Biochemist: The target is a histidine triad protein from the Parcubacteria group, possibly just one domain of it: MCIFCSIASGETPAHRLYEDEKTLAFLEIDPSSPGHTMVIPQKHVEDFMDLDGNLMSAVMETVQKVAGMIEKGLGADNFTIGVNSGKIVGRHVEHVHVHIIPRFPDDGGHYIQGVVKRPVQDTLEEIREKITKHGN

The starting design is a 73-residue minibinder: NPYDKYVSSEMKYVAAYLIKKYGDDEVLKKYDKLLHKFRGKKGLTFKQLLEFLKKNLSEENYKIAKKELEKFL

This is the structural model for those sequences.
Amino acid sequence: MCIFCSIASGETPAHRLYEDEKTLAFLEIDPSSPGHTMVIPQKHVEDFMDLDGNLMSAVMETVQKVAGMIEKGLGADNFTIGVNSGKIVGRHVEHVHVHIIPRFPDDGGHYIQGVVKRPVQDTLEEIREKITKHGN
Amino acid sequence: NPYDKYVSSEMKYVAAYLIKKYGDDEVLKKYDKLLHKFRGKKGLTFKQLLEFLKKNLSEENYKIAKKELEKFL
Repeated sequence: MCIFCSIASGETPAHRLYEDEKTLAFLEIDPSSPGHTMVIPQKHVEDFMDLDGNLMSAVMETVQKVAGMIEKGLGADNFTIGVNSGKIVGRHVEHVHVHIIPRFPDDGGHYIQGVVKRPVQDTLEEIREKITKHGN
Repeated sequence: NPYDKYVSSEMKYVAAYLIKKYGDDEVLKKYDKLLHKFRGKKGLTFKQLLEFLKKNLSEENYKIAKKELEKFL
């Protein structure tokens, strides 16, 4: 059972903010800040890398719309918006979910680039070559 | 002891599902208040979640819900 599919179908209760044919937004049950929201595709897609372009666009449009709703309702106009992709990054539910995390002065949070600190030994040109040599 | 561990967000949603299925809307309202009580603290333990379910579901439905939740430990 995918618990986010169950939320989408209405079998599992959630505090819904917005929905349309392709997408759903609901409040995170363990919020990092007031208004912390999840945006998901209605259909089951396991990872960000599996989204097709039309569904990806629909999800991100809902993210933008819902961030605007949070701004109007809570006065919050700063956000960290992101997706964990892959198996090792702390994803507990294998259904794509985009976080909208409202940010506040003195909220104790960090920059998005501060999530990971892994030393980079190769030069940037060496890394660029490894990434781009297999084409586009 | 796994019963002393804090419940995950996933387990909290699964518990909401089980309460809707085996309880009623009144139990759901009490559950929402329970979650609010523990928000901003260390959190809700699995033992505390089970105590809540035991008090608010029939004995038969509690045993079913407990068994389902233990799959997420």

What does the site look like?

Structural biologist: The target offers a hydrophobic patch of helical I3, F4 and I7, strand residue F26 and loop residue I29. Around it, loops present G10 to P13, acidic E28 and D30, P31 and V93. The binder meets it mainly with helix 1, helped by helix 2 and a loop. All structures and binding effects here are computed predictions, not measurements.

Biochemist: Take the binder mutations S9N+R39L. S9, in helix 1, hydrogen-bonds to the target's E28 and D30, and loop residue R39 rests on its P31. What happens?

Structural biologist: The pair is predicted to be about neutral, so the starting design stays. N9 keeps the bond to E28 but trades D30 for contact with the target's I29, and L39 still covers P31. Arginine's charge seems to add little here.

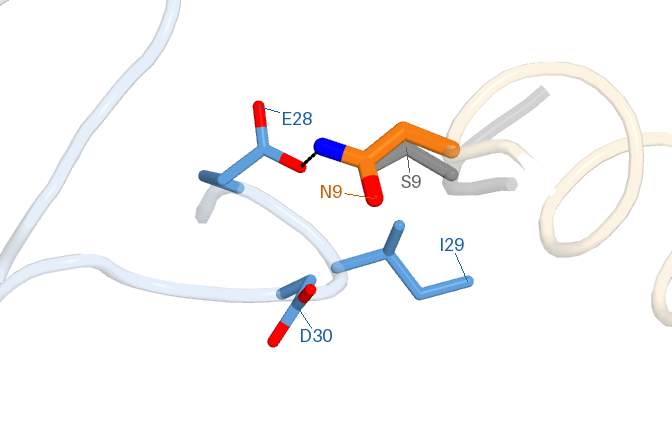
S9N near target E28, I29 and D30, with the old side chain gray, the new one orange and target residues blue. Each close-up shows one of several predicted models, with close polar atoms joined by dashes; some don't hold up in repeat predictions, and the text doesn't count them.

Biochemist: What about Y17A+K20D, both in helix 1? Y17 lies against the target's M1, E11 and T12, while K20 touches its P13 and hydrogen-bonds to the G10 backbone.

Structural biologist: That variant comes out behind in the prediction. A17 reaches only T12, and D20 keeps P13 but cannot donate lysine's hydrogen bond. Neighboring contacts shift too. Lost packing or a negative charge near the target's E11 could be responsible.

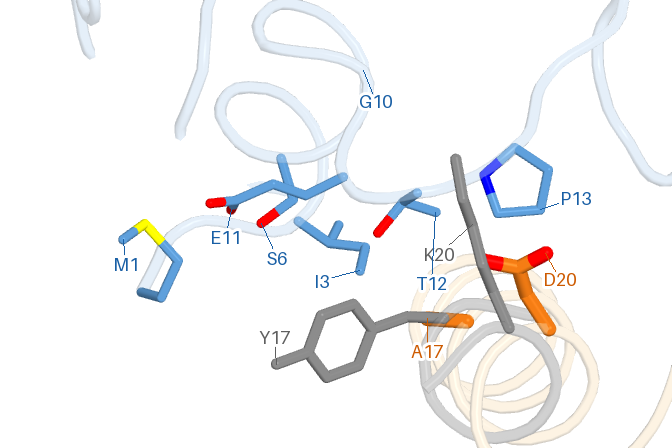
Y17A+K20D beside the target's M1 and G10 to P13.

Biochemist: And Y13R+L28M? In helix 1, Y13 sits among the target's I3, F4, I7, F26 and I29, hydrogen-bonding to the L27 and I29 backbone. L28, in helix 2, touches the target's P13.

Structural biologist: They are predicted to impair binding. M28 retains its contact. R13 forms a salt bridge with the target's E28 but loses I7, F26 and the backbone bonds, and binder S9 lets go of E28. A salt bridge is probably poor compensation for a ring in that hydrophobic pocket.

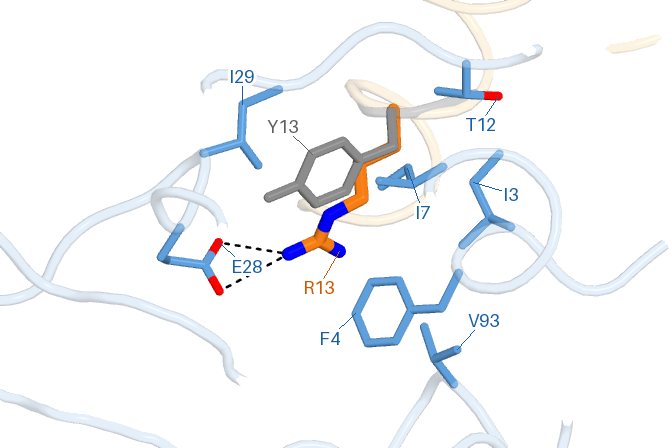
Y13R with target I3, F4, I7, E28 and I29.

Biochemist: How does K20G+L35V fare? K20 holds the target's G10 and P13, and L35, in helix 2, leans on its I29.

Structural biologist: It is expected to be a weaker binder. No reliable pose emerges, so contacts can't explain why. Both side chains shrink, and glycine may also loosen the helix.

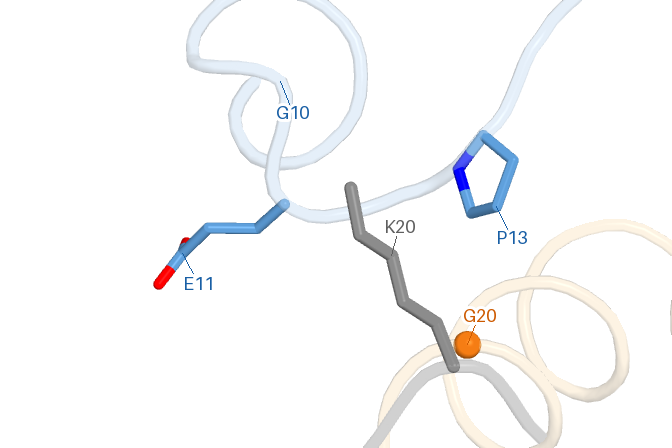
K20G beside target G10, E11 and P13.

Biochemist: Consider E10N+Y13F. E10, in helix 1, touches the target's V93, and Y13 occupies the pocket and bonds to its backbone.

Structural biologist: Predicted binding is essentially unchanged. N10 still meets V93. F13 loses I3 and the hydrogen bonds, yet stays against the target's F4, I7, F26 and I29. That suggests the ring matters more than the hydroxyl.

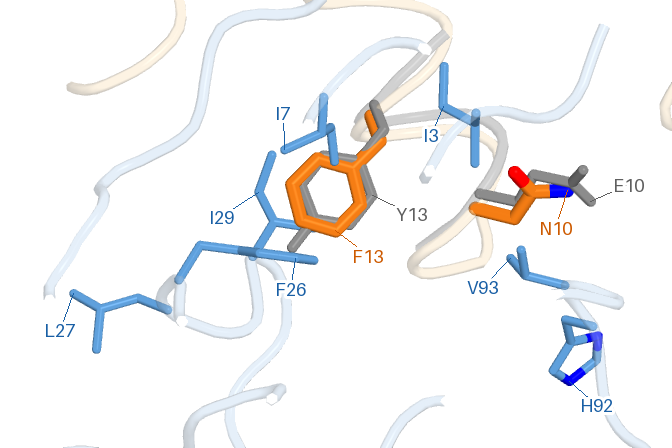
E10N+Y13F with target I3, I7, F26, I29 and V93.

Biochemist: What of Y13I+K20V, replacing the pocket tyrosine and the lysine at the target's G10 and P13?

Structural biologist: It falls far behind in the prediction, with no trustworthy placement on the target. Isoleucine is hydrophobic but may be too short for the pocket, and both new residues are beta-branched, which helices tend to disfavor.

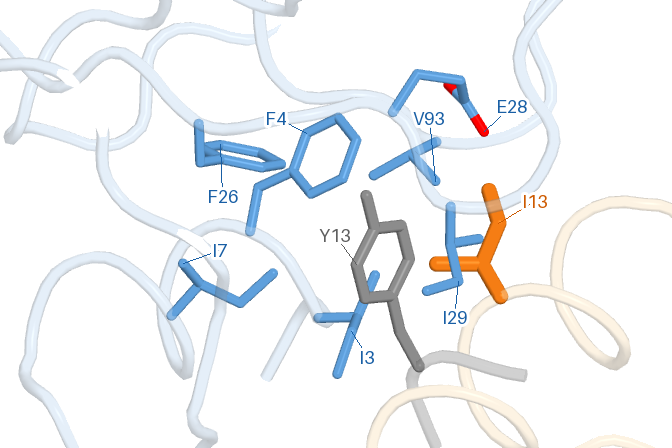
Y13I among target I3, F4, I7, F26 and I29.

Biochemist: And E10D+A16P in helix 1, where E10 touches the target's V93 and A16 its P13?

Structural biologist: The pair is predicted to be strongly deleterious, and the binding mode is unresolved. I suspect the proline, which lacks the backbone NH a helix needs, though aspartate is also a poor helix former.

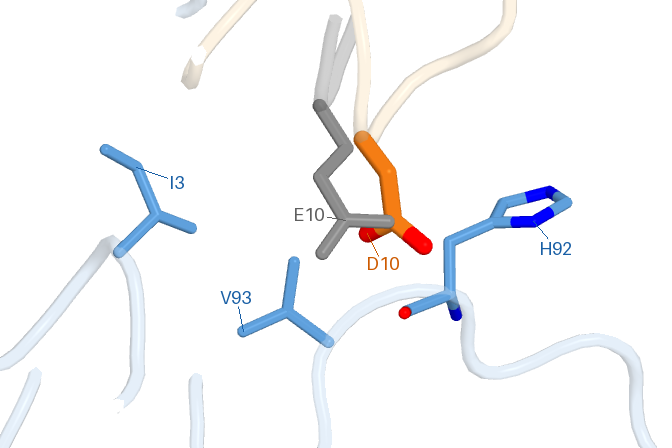
E10D near target I3, H92 and V93.

Biochemist: How about Y13E+V14I? Y13 is in the pocket, and its neighbor V14 touches the target's I3.

Structural biologist: This is expected to be a much weaker binder, again without a dependable pose. V14I is conservative, so the likelier cause is a carboxylate placed among hydrophobic residues and near the target's acidic E28.

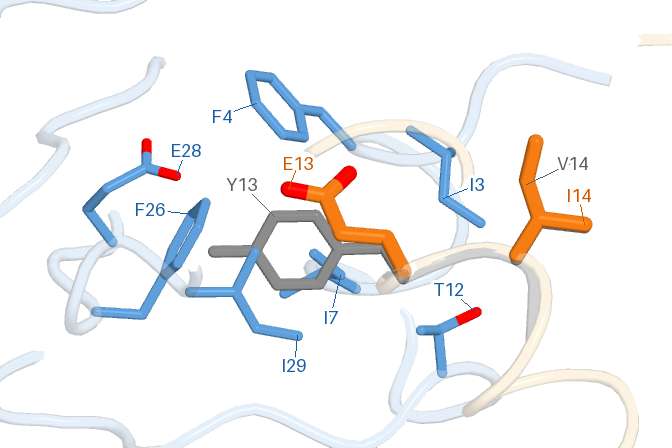
Y13E+V14I laid onto the earlier design's pose, with target I3, F4, I7, F26, E28 and I29.

Biochemist: Then Y13M+D32Q, changing the pocket tyrosine and a helix 2 aspartate that just grazes the target's H15?

Structural biologist: They are predicted to impair binding severely. With the pose uncertain, I can only infer that flexible methionine fails to replace a broad, rigid ring. D32Q may contribute.

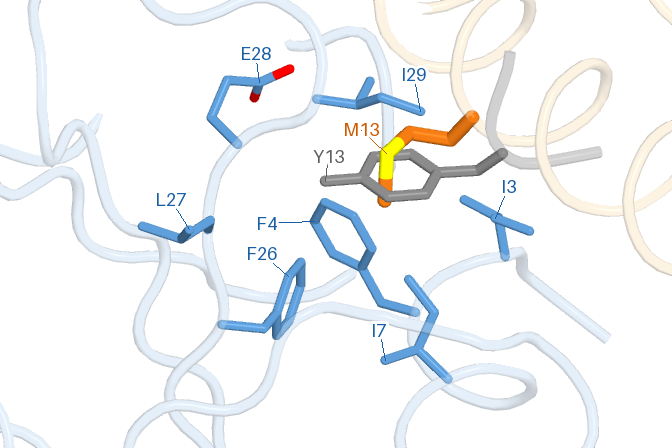
Y13M with target I3, F4, I7, F26 and I29.

Biochemist: What does K12M+R39N do? K12, in helix 1, lies along the target's I29 and D30 and forms a salt bridge with D30. R39 rests on the target's P31.

Structural biologist: It comes out far ahead in the prediction and becomes the best design so far, so both mutations carry forward. M12 keeps the packing on I29 and D30 without the salt bridge. N39 still touches P31 and adds hydrogen bonds to D30 and the P31 backbone. Methionine plausibly suits the nonpolar I29 while the short amide satisfies the loop's polar groups, but their shares can't be separated.

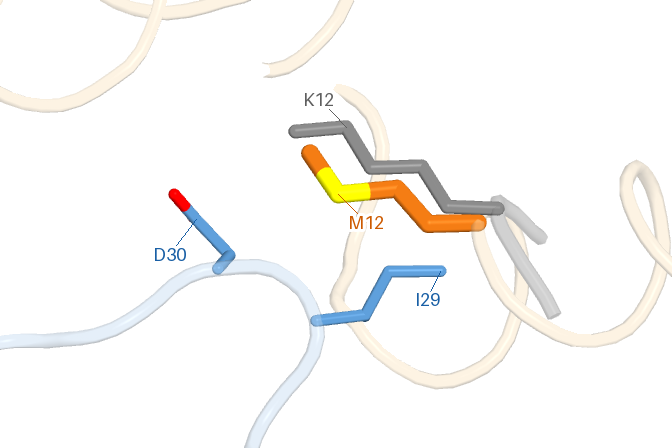
K12M against target I29 and D30.

Biochemist: On that background, what about Y13L+F72R? Y13 is still in the pocket, and F72, in helix 4, has no consistent target contact.

Structural biologist: The variant is expected to be a far weaker binder and has no convincing pose. Leucine suits helices, so the missing ring is a likelier problem than helix stability, although F72R could disturb the binder's own fold.

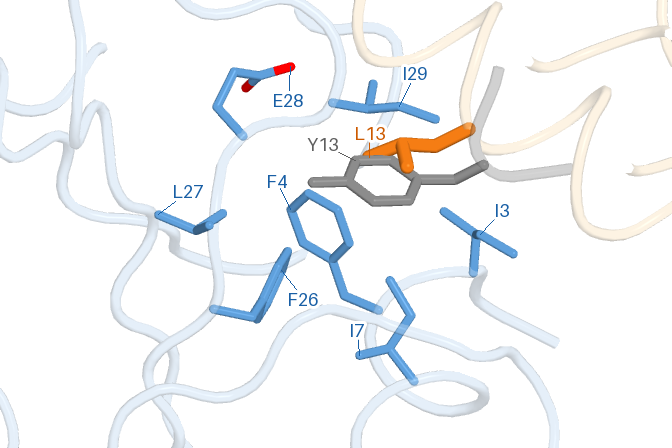
Y13L with target I3, F4, I7, F26 and I29.

Biochemist: And S9T+N39S? S9 now hydrogen-bonds just to the target's E28, and N39 to its D30 and P31.

Structural biologist: That pair is predicted to be deleterious. T9 touches D30 but drops the E28 bond, and S39 has no lasting contact, probably being too short. A new bond from binder D32 to the target's H15 apparently doesn't compensate.

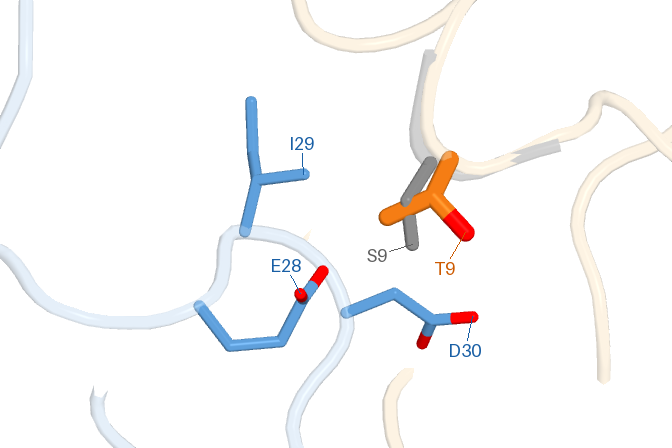
S9T beside target E28, I29 and D30.

Biochemist: What about V14Y+L35F, where V14 meets the target's I3 and L35 its I29?

Structural biologist: It lands far behind in the prediction. Y14 keeps I3 and adds the target's M1, and binder D32 bonds to H15. But F35 loses I29, and binder N39 loses its whole hold on D30 and P31. The added bulk may shift the binder away from that loop.

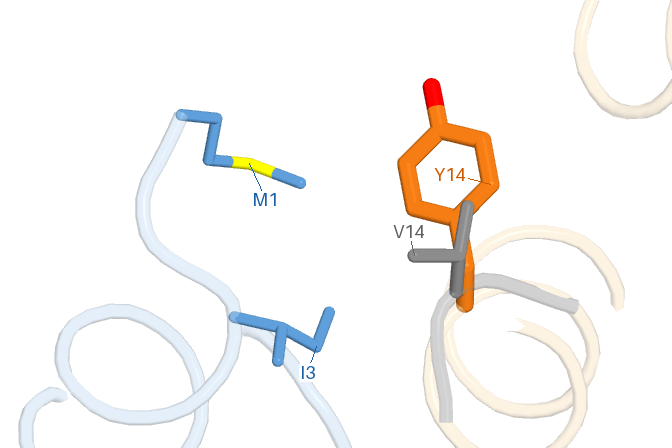
V14Y with target M1 and I3.

Biochemist: Take Y13W+D32E. Y13 has its pocket contacts and backbone bonds, while D32 only brushes the target's H15.

Structural biologist: These are predicted to improve binding, and both join the best design so far. W13 gives up the backbone bonds but keeps the hydrophobic contacts and adds the target's A14 and E28. E32 hydrogen-bonds to H15. Binder Y17 gains the target's I3, while A16 eases off its P13. The larger ring probably fills the pocket better and the longer acid reaches H15 more easily; either could drive the gain.

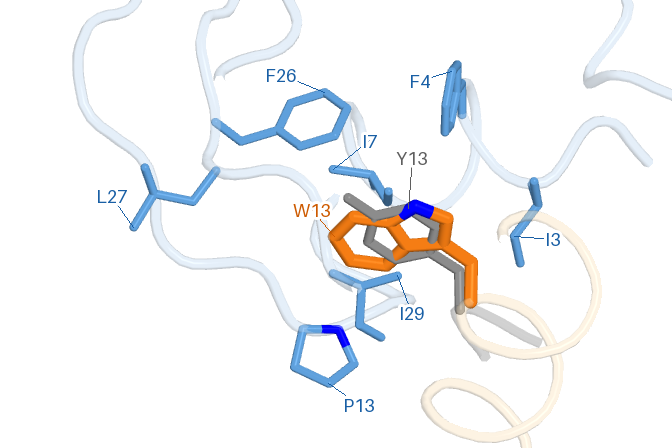
Y13W among target I3, F4, I7, F26 and I29.

Biochemist: And N39R+F72L? N39 bonds to the target's D30 and P31, and F72 is now just within reach of its R91.

Structural biologist: The combination is predicted to be highly deleterious. R39 touches P31 without the hydrogen bonds. L72 meets the target's H92, binder E10 moves from V93 to R91 and H92, M12 loses I29, and W13 loses A14. This supports a role for asparagine at 39, though F72L may also shift the pose.

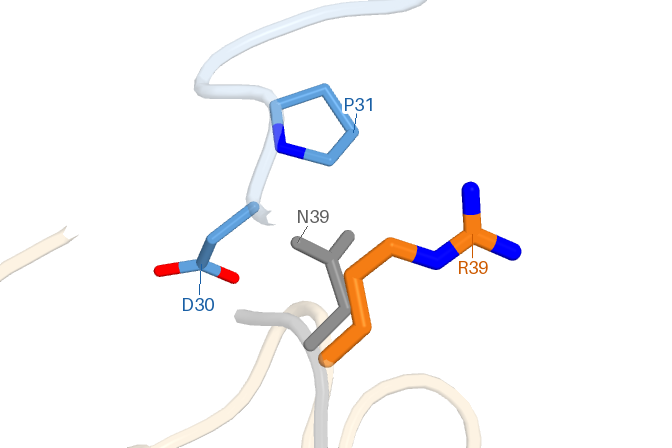
N39R beside target D30 and P31.

Biochemist: What about A16L+K20H? A16 barely reaches the target's P13 and I29, and K20 still holds its G10 and P13.

Structural biologist: The prediction is about level, so neither is kept. L16 packs against P13 and I29, while H20 keeps P13 without the G10 bond. Extra packing may offset that loss, or both effects may be small.

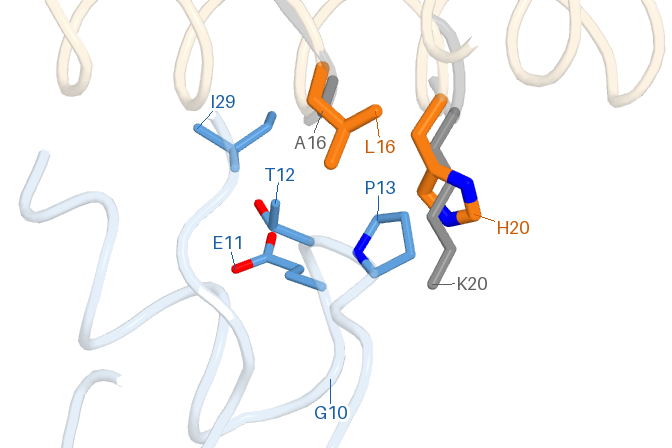
A16L+K20H with target G10 to P13 and I29.

Biochemist: And V14T+K41E? V14 touches the target's I3, and loop residue K41 makes no regular contact.

Structural biologist: They are predicted to be roughly neutral and aren't carried forward. T14 only skims I3, and E41 makes no stable contact either. Threonine's valine-like shape may be enough here.

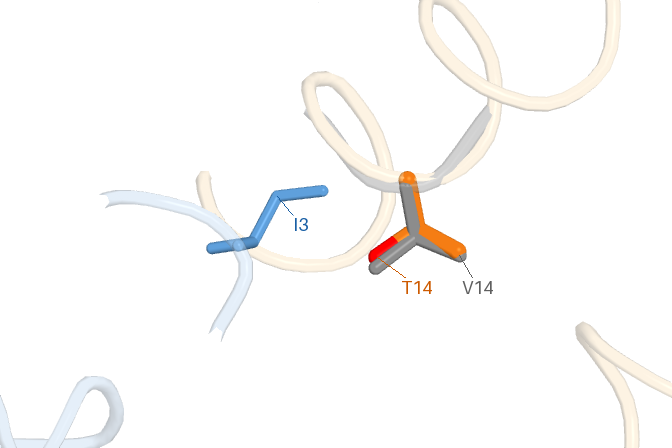
V14T next to target I3.

Biochemist: What happens with Y17I+K20S? Y17 now covers the target's I3, E11 and T12, and K20 its G10 and P13.

Structural biologist: The variant is expected to be a much weaker binder. I17 keeps I3 and T12 but loses E11, and S20 loses the G10 bond and nearly all contact with P13. Binder E32 adds packing on the target's H15. As with Y17A+K20D, smaller side chains seem to leave the G10 loop poorly covered.

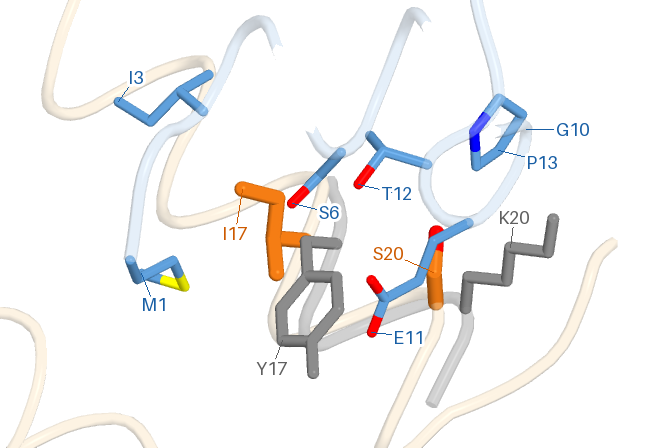
Y17I+K20S with target I3 and G10 to P13.

Biochemist: Which design is best overall?

Structural biologist: The one carrying K12M+Y13W+D32E+R39N, which has a confidently modeled interface and comes out far ahead of the start in the prediction: NPYDKYVSSEMMWVAAYLIKKYGDDEVLKKYEKLLHKFNGKKGLTFKQLLEFLKKNLSEENYKIAKKELEKFL

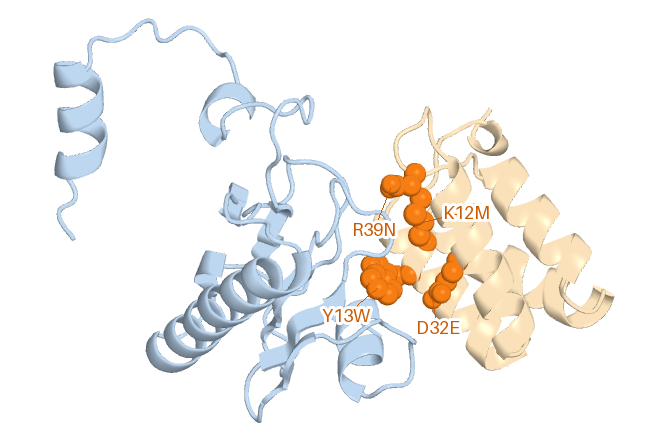
The final complex, with the target pale blue, the binder pale orange and the side chains that differ from the start as orange spheres.

Biochemist: So what does this target want from a binder?

Structural biologist: The predictions favor an aromatic ring at binder position 13, set among the target's I3, F4, I7, F26 and I29, with tryptophan in the best design. They favor methionine at 12 together with asparagine at 39 for the target's I29 to P31, and glutamate at 32, alongside the tryptophan, for its H15. Binder Y17 and a sizable residue at 20 cover the target's G10 loop, L35 backs its I29, and a small hydrogen-bonding residue at 9 meets its E28. Positions 10, 14 and 41 tolerate some substitution.

They disfavor aliphatic or charged residues at 13, proline in helix 1, shrinking 17 and 20 together, and bulky rings at both 14 and 35. Since every variant pairs mutations, each single-position preference remains an inference.